Designing a minibinder against thiamine-phosphate synthase

How does a small helical protein hold on to a surface where greasy and charged side chains lie side by side? Covering nonpolar groups is generally favorable, but covering a charge strips away its water, a cost that needs a polar partner in return. This site on thiamine-phosphate synthase from Moorella thermoacetica poses that problem, with leucine, valine and proline set among arginine and aspartate. Every structure and every effect on binding described here is predicted by computation, and none is measured.

The target sequence: MPQWDLYVVITTKLGGGRPTLELVRGALAGGATAIQLREKELPARELVELGRAIRELTRDAGATFIVNDRLDIALAVEADGLHIGQEDLPAPVARKLLGPEKILGVSAGTTDEARQAEVDGADYLGVGSIFATGSKGDAGSPIGLEGLRAIRAAVKIPIVGIGGINPDNAAGVIAAGADGVSVISAVIGAADVAAAARRLREVVTRARGK

The starting binder, 69 residues long: SIDLPEQLRTIQSWVDRGKLSFALQVLLALYKLGVLNEQEARDKFRGFGLHKDPDIAEMFEKFIAWVNQ

In silico complex, binder last:
């Protein structure tokens, strides 16, 4: 069973010019349990090379490796799974081609989206944006903790909360029913990535009762 | 199991709607999974007209080269 406690999204644009693998190493050293590669602007060769390097780092750390959006890239780099949003490849198609063993994550912002993703074979949901954020660039109106509670009540699969999460609000996200939190800038935007990841992981662990 | 005729119809539908990234992703998945061999994948790639988009063609060739390493 994958651990969703601290799910760090890696995007080169928000790393402040630091090497992407330095961000990944820092996140893993701080206790990230999952790493998502989310990259929109790299040439294909660089994306595959980067993905292969992240694959090895996550394998060595025992963390789950997820690729965002691109089924072809996820397969090419031998990621553990794929995460897709509502405008990406349809979930039933992704589920079929990934097979039953690879992880499929689906973004959901409403109970209808969450229920449909579960029926379509999602293994986890990325639920958000819970709070206001600028990190993704595609943020809609936040759904709040009330939206998260509604989705938690509607589905049985794991939920990873995302959007505007930081050490001050992560405990509330867990209390509302998330199985973990996903962050971008709160970790990879920090001067000390490992320390930021560690702080956030400790908050999540305490909130889950460990 | 994979129903190849169904997948090919789905690819064609996406090509017709200009969803070339979706079409490419599924075609390359069929190749990686062994449903299509390399020559079959190249024949379908050209037959769908995907080779006409430079970004799509670049990704197709890089993927094939990478898988063959």
């Amino acid at each position: 069973m994958p651990q969703w406690d601290l799910y760090v999204v890696i995007t080169t644009k928000l790393g402040g010019g630091r090497p992407t693998l330095e961000l990944v190493r820092g996140a893993l050293a701080g206790g990230a349990t999952a790493i998502q590669l989310r990259e929109k602007e790299l040439p294909a060769r660089e994306l595959v090379e980067l993905g292969r390097a992240i694959r090895e780092l996550t394998r060595d750390a025992g963390a789950t490796f997820i690729v965002n959006d691109r089924l072809d890239i996820a397969l090419a780099v031998e990621a553990d799974g794929l995460h897709i949003g509502q405008e990406d490849l349809p979930a039933p198609v992704a589920r079929k081609l990934l097979g039953p063993e690879k992880i499929l994550g689906v973004s959901a912002g409403t109970t209808d989206e969450a229920r449909q993703a579960e029926v379509d074979g999602a293994d986890y949901l990325g639920v958000g944006s819970i709070f206001a954020t600028g990190s993704k660039g595609d943020a809609g109106s936040p759904i709040g903790l009330e939206g998260l509670r509604a989705i938690r009540a509607a589905v049985k699969i794991p939920i990873v909360g995302i959007g505007g999460i930081n050490p001050d609000n992560a405990a509330g996200v867990i209390a509302a029913g998330a199985d973990g939190v996903s962050v971008i800038s709160a970790v990879i935007g920090a001067a000390d990535v490992a320390a930021a990841a560690r702080r956030l992981r400790e908050v999540v662990t305490r909130a889950r009762g460990k | 199991s994979i129903d190849l005729p169904e997948q090919l119809r789905t690819i064609q539908s996406w090509v017709d709607r200009g969803k070339l990234s979706f079409a490419l992703q599924v075609l390359l998945a069929l190749y990686k999974l062994g449903v299509l061999n390399e020559q079959e994948a190249r024949d379908k790639f050209r037959g769908f007209g995907l080779h006409k988009d430079p970004d799509i063609a670049e990704m197709f060739e890089k993927f094939i080269a990478w898988v063959n390493q």

The binder meets the target mainly through its first, second and fourth helices. Each mutant makes one change to the current lead, the best binder up to that point, and is compared with it.

What happens when W66G removes the tryptophan in the binder's fourth helix that lies against the target's V48, R52 and A76? By the model, this mutant is far less likely to bind than the starting design. It has no reliable placement on the target. Glycine leaves no side chain to cover that surface and tends to loosen a helix, either of which could be costly in this sequence.

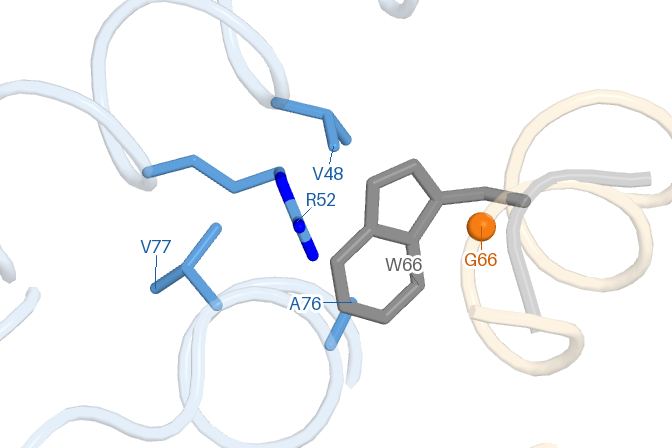
W66G laid onto the earlier design's pose, with the old side chain in gray, the new residue in orange and target residues V48, R52, A76 and V77 in blue. Throughout, dashed lines are the polar contacts of just the one model drawn; the text counts only contacts that most of the models share.

In the second helix, the binder's Q25 touches the target's R70 and D72 and hydrogen bonds to the backbone of its L71, so what does Q25A do? Predicted binding becomes much less likely, and Q25 stays. No dependable complex emerges, plausibly because a methyl group can neither reach as far nor make the hydrogen bond.

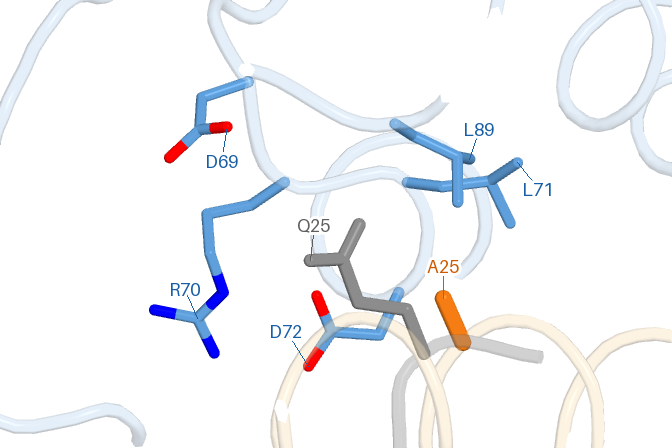
Q25A with target residues D69, R70, L71, D72 and L89.

How does L28K fare, putting lysine where a second-helix leucine rests against the target's D72? The model finds it far less likely to bind, and cannot place it with confidence. Lysine beside aspartate suggests a salt bridge, but the target's positive R70 is also nearby, and partly burying a new charge may cost more than the pairing returns.

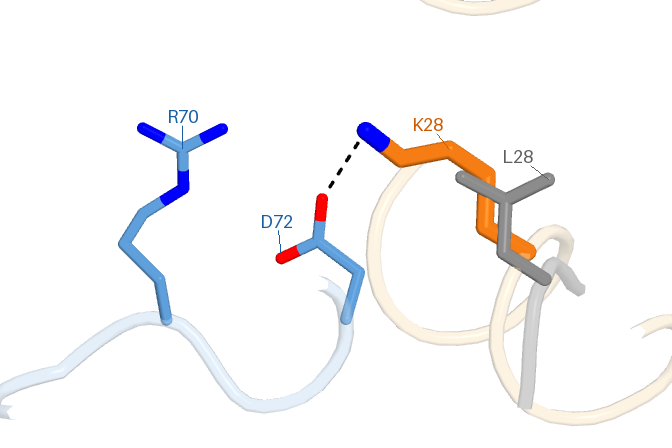
L28K beside the target's R70 and D72.

What about A29F, which enlarges a second-helix alanine that meets the target's L71 and L97? This mutant is much less likely to bind in the prediction, so the starting design remains the current lead. There is no trustworthy pose to inspect. The helix probably sits too close to those leucines to admit a ring.

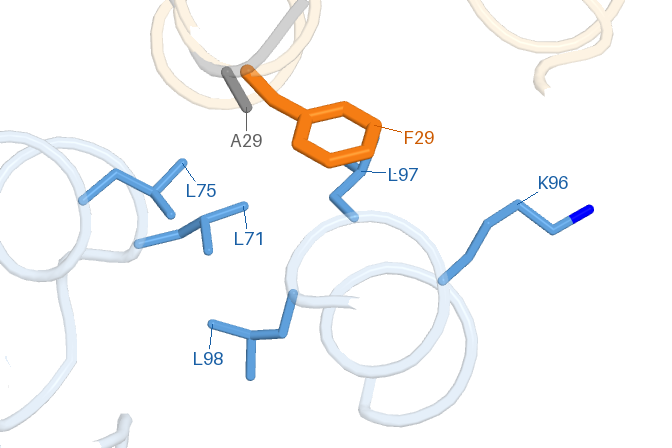
A29F laid onto the earlier design's pose, near target residues L71, L75 and L97.

The first helix sets W14 against the target's L89, P90 and V93, so what follows from W14F? The model makes this mutant far more likely to bind, and it becomes the current lead. F14 touches the same residues. Elsewhere, the binder's Q7 reaches target L97 and its T10 reaches target V93, while its M59 leaves target A44 and I73. The smaller ring may let the first helix settle closer while still covering the nonpolar patch.

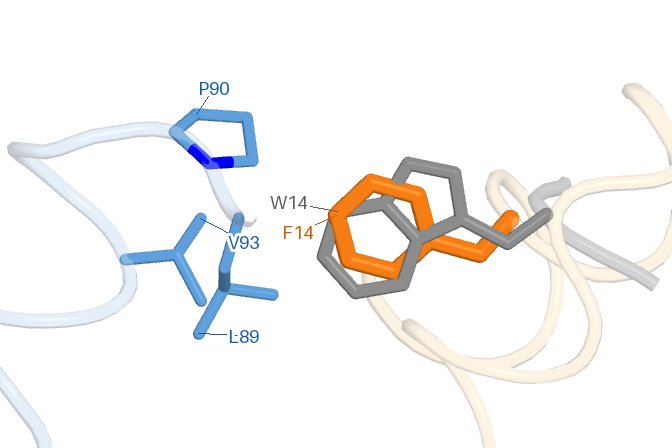
W14F against target residues L89, P90 and V93.

What if F14L exchanges that ring, lying on the target's L89, P90 and V93, for a branched aliphatic chain? Binding is computed to be far less likely, and F14 is kept. L14 makes no consistent contact with the target, and the binder's F22 loses touch with target P90. Being hydrophobic is apparently not enough without the reach and flat face of a ring.

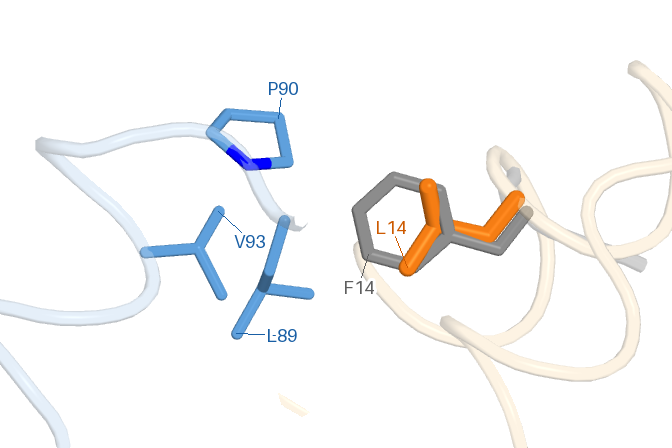
F14L with the target's L89, P90 and V93.

Does L28I matter, when it only swaps the leucine next to the target's D72 for its isomer? It does: the mutant is less likely to bind, by the model, and is set aside. I28 still touches D72, but the binder's L33 loses its contact with target L97. Isoleucine branches closer to the backbone and suits helices less well, which might shift the second helix.

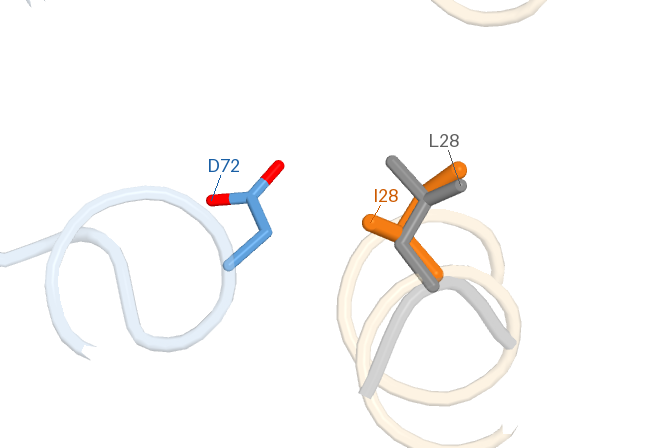
L28I next to target residue D72.

What comes of Q7I, which places a nonpolar side chain where a first-helix glutamine touches the target's L97? The predicted chance of binding is about the same, so the current lead keeps Q7. I7 touches the target's K96 instead, and the binder's T10 parts from target V93. This position seems to tolerate either side chain.

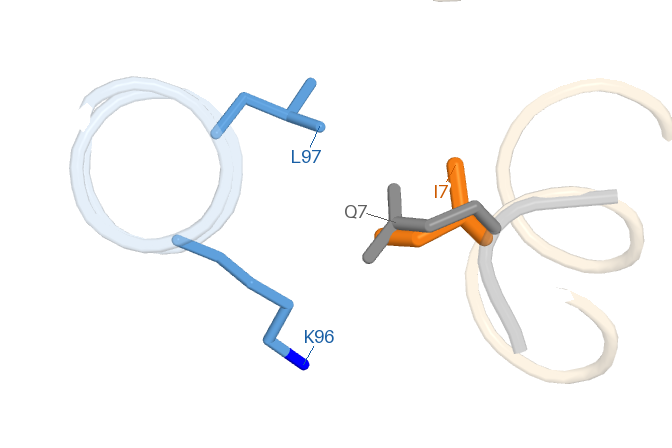
Q7I near the target's K96 and L97.

The binder's V26, in the second helix, also leans on the target's L97, so how does V26F compare? The model rates it much less likely to bind, and valine stays. No convincing bound arrangement is found. A likely reading is that phenylalanine overfills a space that valine fits.

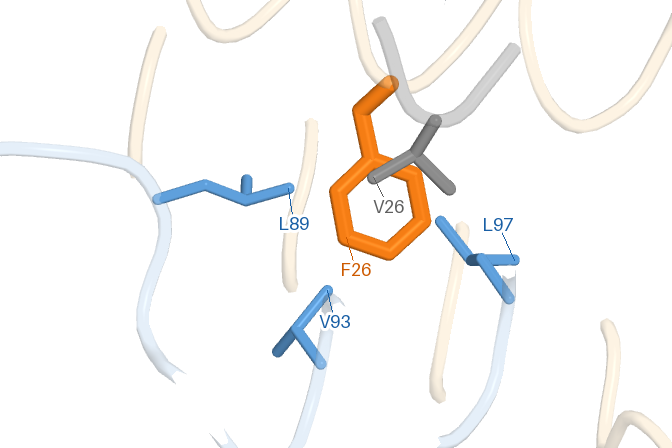
V26F with target residues L89, V93 and L97.

What does Q25D do to the position that touches the target's R70 and D72 and bonds to its L71 backbone? It leaves the binder far less likely to bind, according to the model, and is dropped. The pose is uncertain. Aspartate might attract R70, but it is shorter than glutamine, has no side-chain hydrogen to donate, and would bring negative charge near D72.

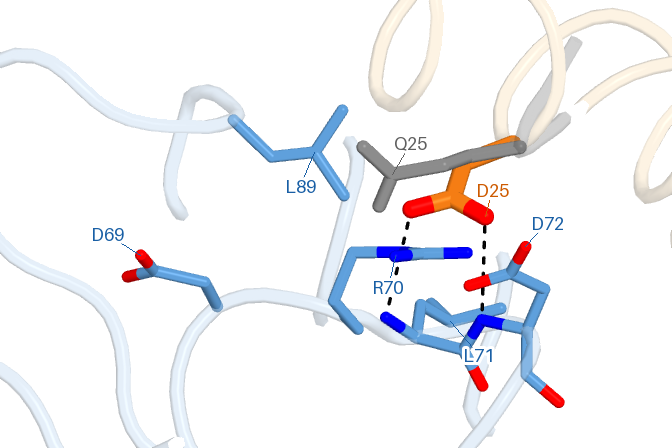
Q25D among the target's D69, R70, L71, D72 and L89.

And F14Y, which adds a hydroxyl to the ring covering the target's L89, P90 and V93? This mutant is predicted to be less likely to bind than the current lead, which retains F14. Y14 touches only L89. The hydroxyl needs room and a hydrogen-bond partner, and may pull the ring off a patch whose side chains offer no such partner.

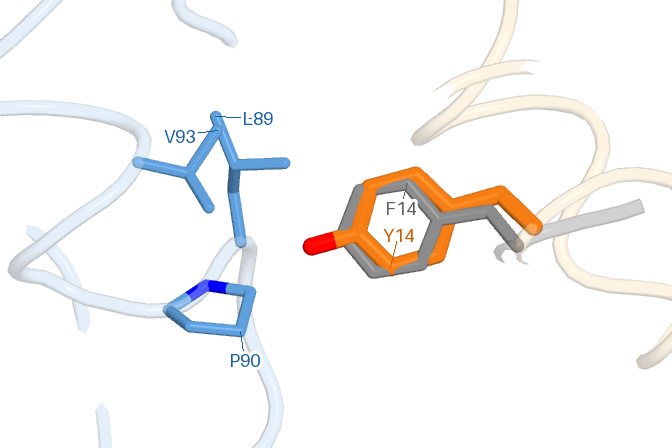
F14Y beside target residues L89, P90 and V93.

In the fourth helix, K62 only grazes the target's R45, so what is the effect of reversing its charge with K62E? The mutant is more likely to bind, by the model, and becomes the current lead, carrying W14F as well. E62 brushes the target's A44 and R45, and the binder's K32 gains contact with target A76. No salt bridge appears, so the benefit may come from replacing repulsion near the arginine with a looser attraction.

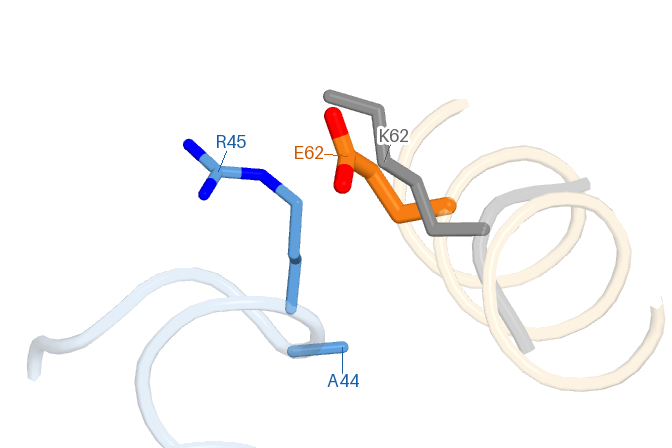
K62E near the target's A44 and R45.

With E62 in place, what does V26F do to the valine's contact with target L97? Again the model finds binding far less likely, and V26 is retained. This time there is a pose to read: F26 touches the target's V93 and L97, but the binder's I2 and Q7 lose L97 and its T10 loses V93. The ring appears to make its own contacts by wedging the first helix away.

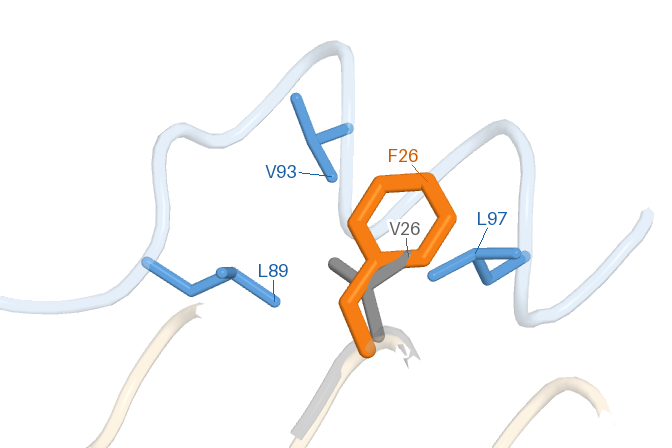
V26F in the E62 binder, with target residues L89, V93 and L97.

How does A29L turn out, at an alanine that now touches the target's L71? The computed likelihood of binding falls sharply, and the current lead is unchanged. The mutant finds no well-defined place on the target. Leucine and phenylalanine are both nonpolar like their surroundings, so their shared result points to a lack of room.

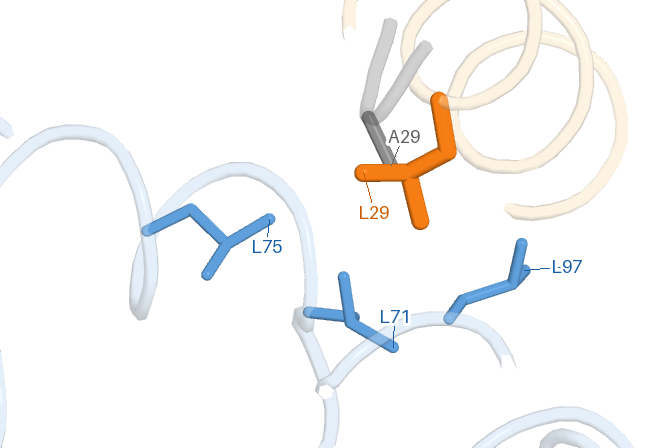
A29L facing the target's L71, L75 and L97.

What if Q25F puts a ring in place of the glutamine that touches target R70 and hydrogen bonds to the backbone of target L71? By the model, the mutant is much less likely to bind, and Q25 stays. No reliable complex is predicted. Small, acidic and aromatic replacements all fare badly, which suggests that the amide and its hydrogen bond are what this position contributes.

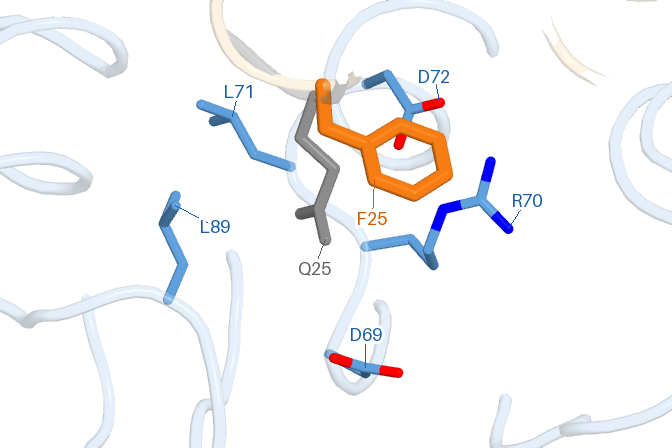
Q25F laid onto the earlier design's pose, with target residues R70, L71 and D72.

What does W66G do in the current lead, where the tryptophan lies against the target's R45 and V48? Here the mutant is more likely to bind in the model, and the change is kept. The backbone of G66 hydrogen bonds to the target's R52. The binder's E62 now nestles against target P43 and A44 and forms a backbone-to-backbone hydrogen bond with target R45. Removing the bulky ring may let the end of the fourth helix move closer. The same change is strongly unfavorable in the starting design, so its effect depends on context. Nearby E62 is a plausible reason, but the two backgrounds also differ at binder position 14, and no mutant separates those influences.

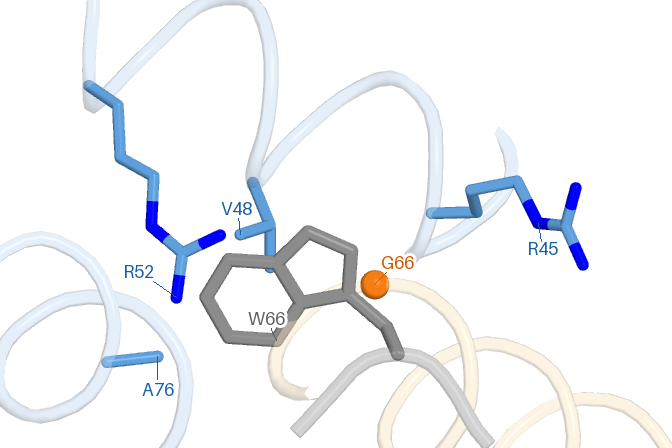
W66G in the binder carrying F14 and E62, with target residues R45, V48, R52 and A76.

Which design is best overall? It is the one combining W14F, K62E and W66G. The model finds it far more likely to bind than the start and predicts its interface with confidence.

The final sequence: SIDLPEQLRTIQSFVDRGKLSFALQVLLALYKLGVLNEQEARDKFRGFGLHKDPDIAEMFEEFIAGVNQ

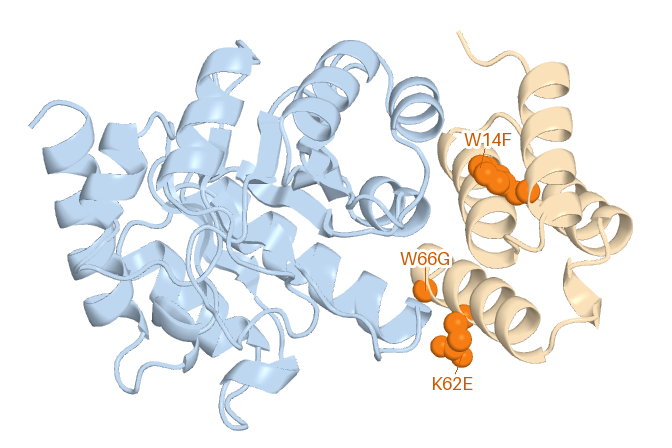
The whole final complex, with the target in pale blue, the binder in pale orange and the residues that differ from the start as orange spheres.

So what does this target want from a binder? The predictions favor phenylalanine at binder position 14, over the target's L89, P90 and V93, ahead of tryptophan, tyrosine or leucine. Along the second helix they favor glutamine at 25 for its hydrogen bond to the target's L71 backbone, compact valine at 26, leucine at 28 and small alanine at 29. The binder's F22 and F63 also lie in the interface, though no mutant tests them, and position 7 accepts glutamine or isoleucine. In the fourth helix, the predictions prefer glutamate to lysine at 62, near the target's R45, and glycine at 66 once F14 and E62 are present.

What should a binder avoid? The predictions count against extra bulk at 26 or 29, losing the amide at 25, lysine or isoleucine at 28, and removing W66 from the otherwise unchanged starting sequence.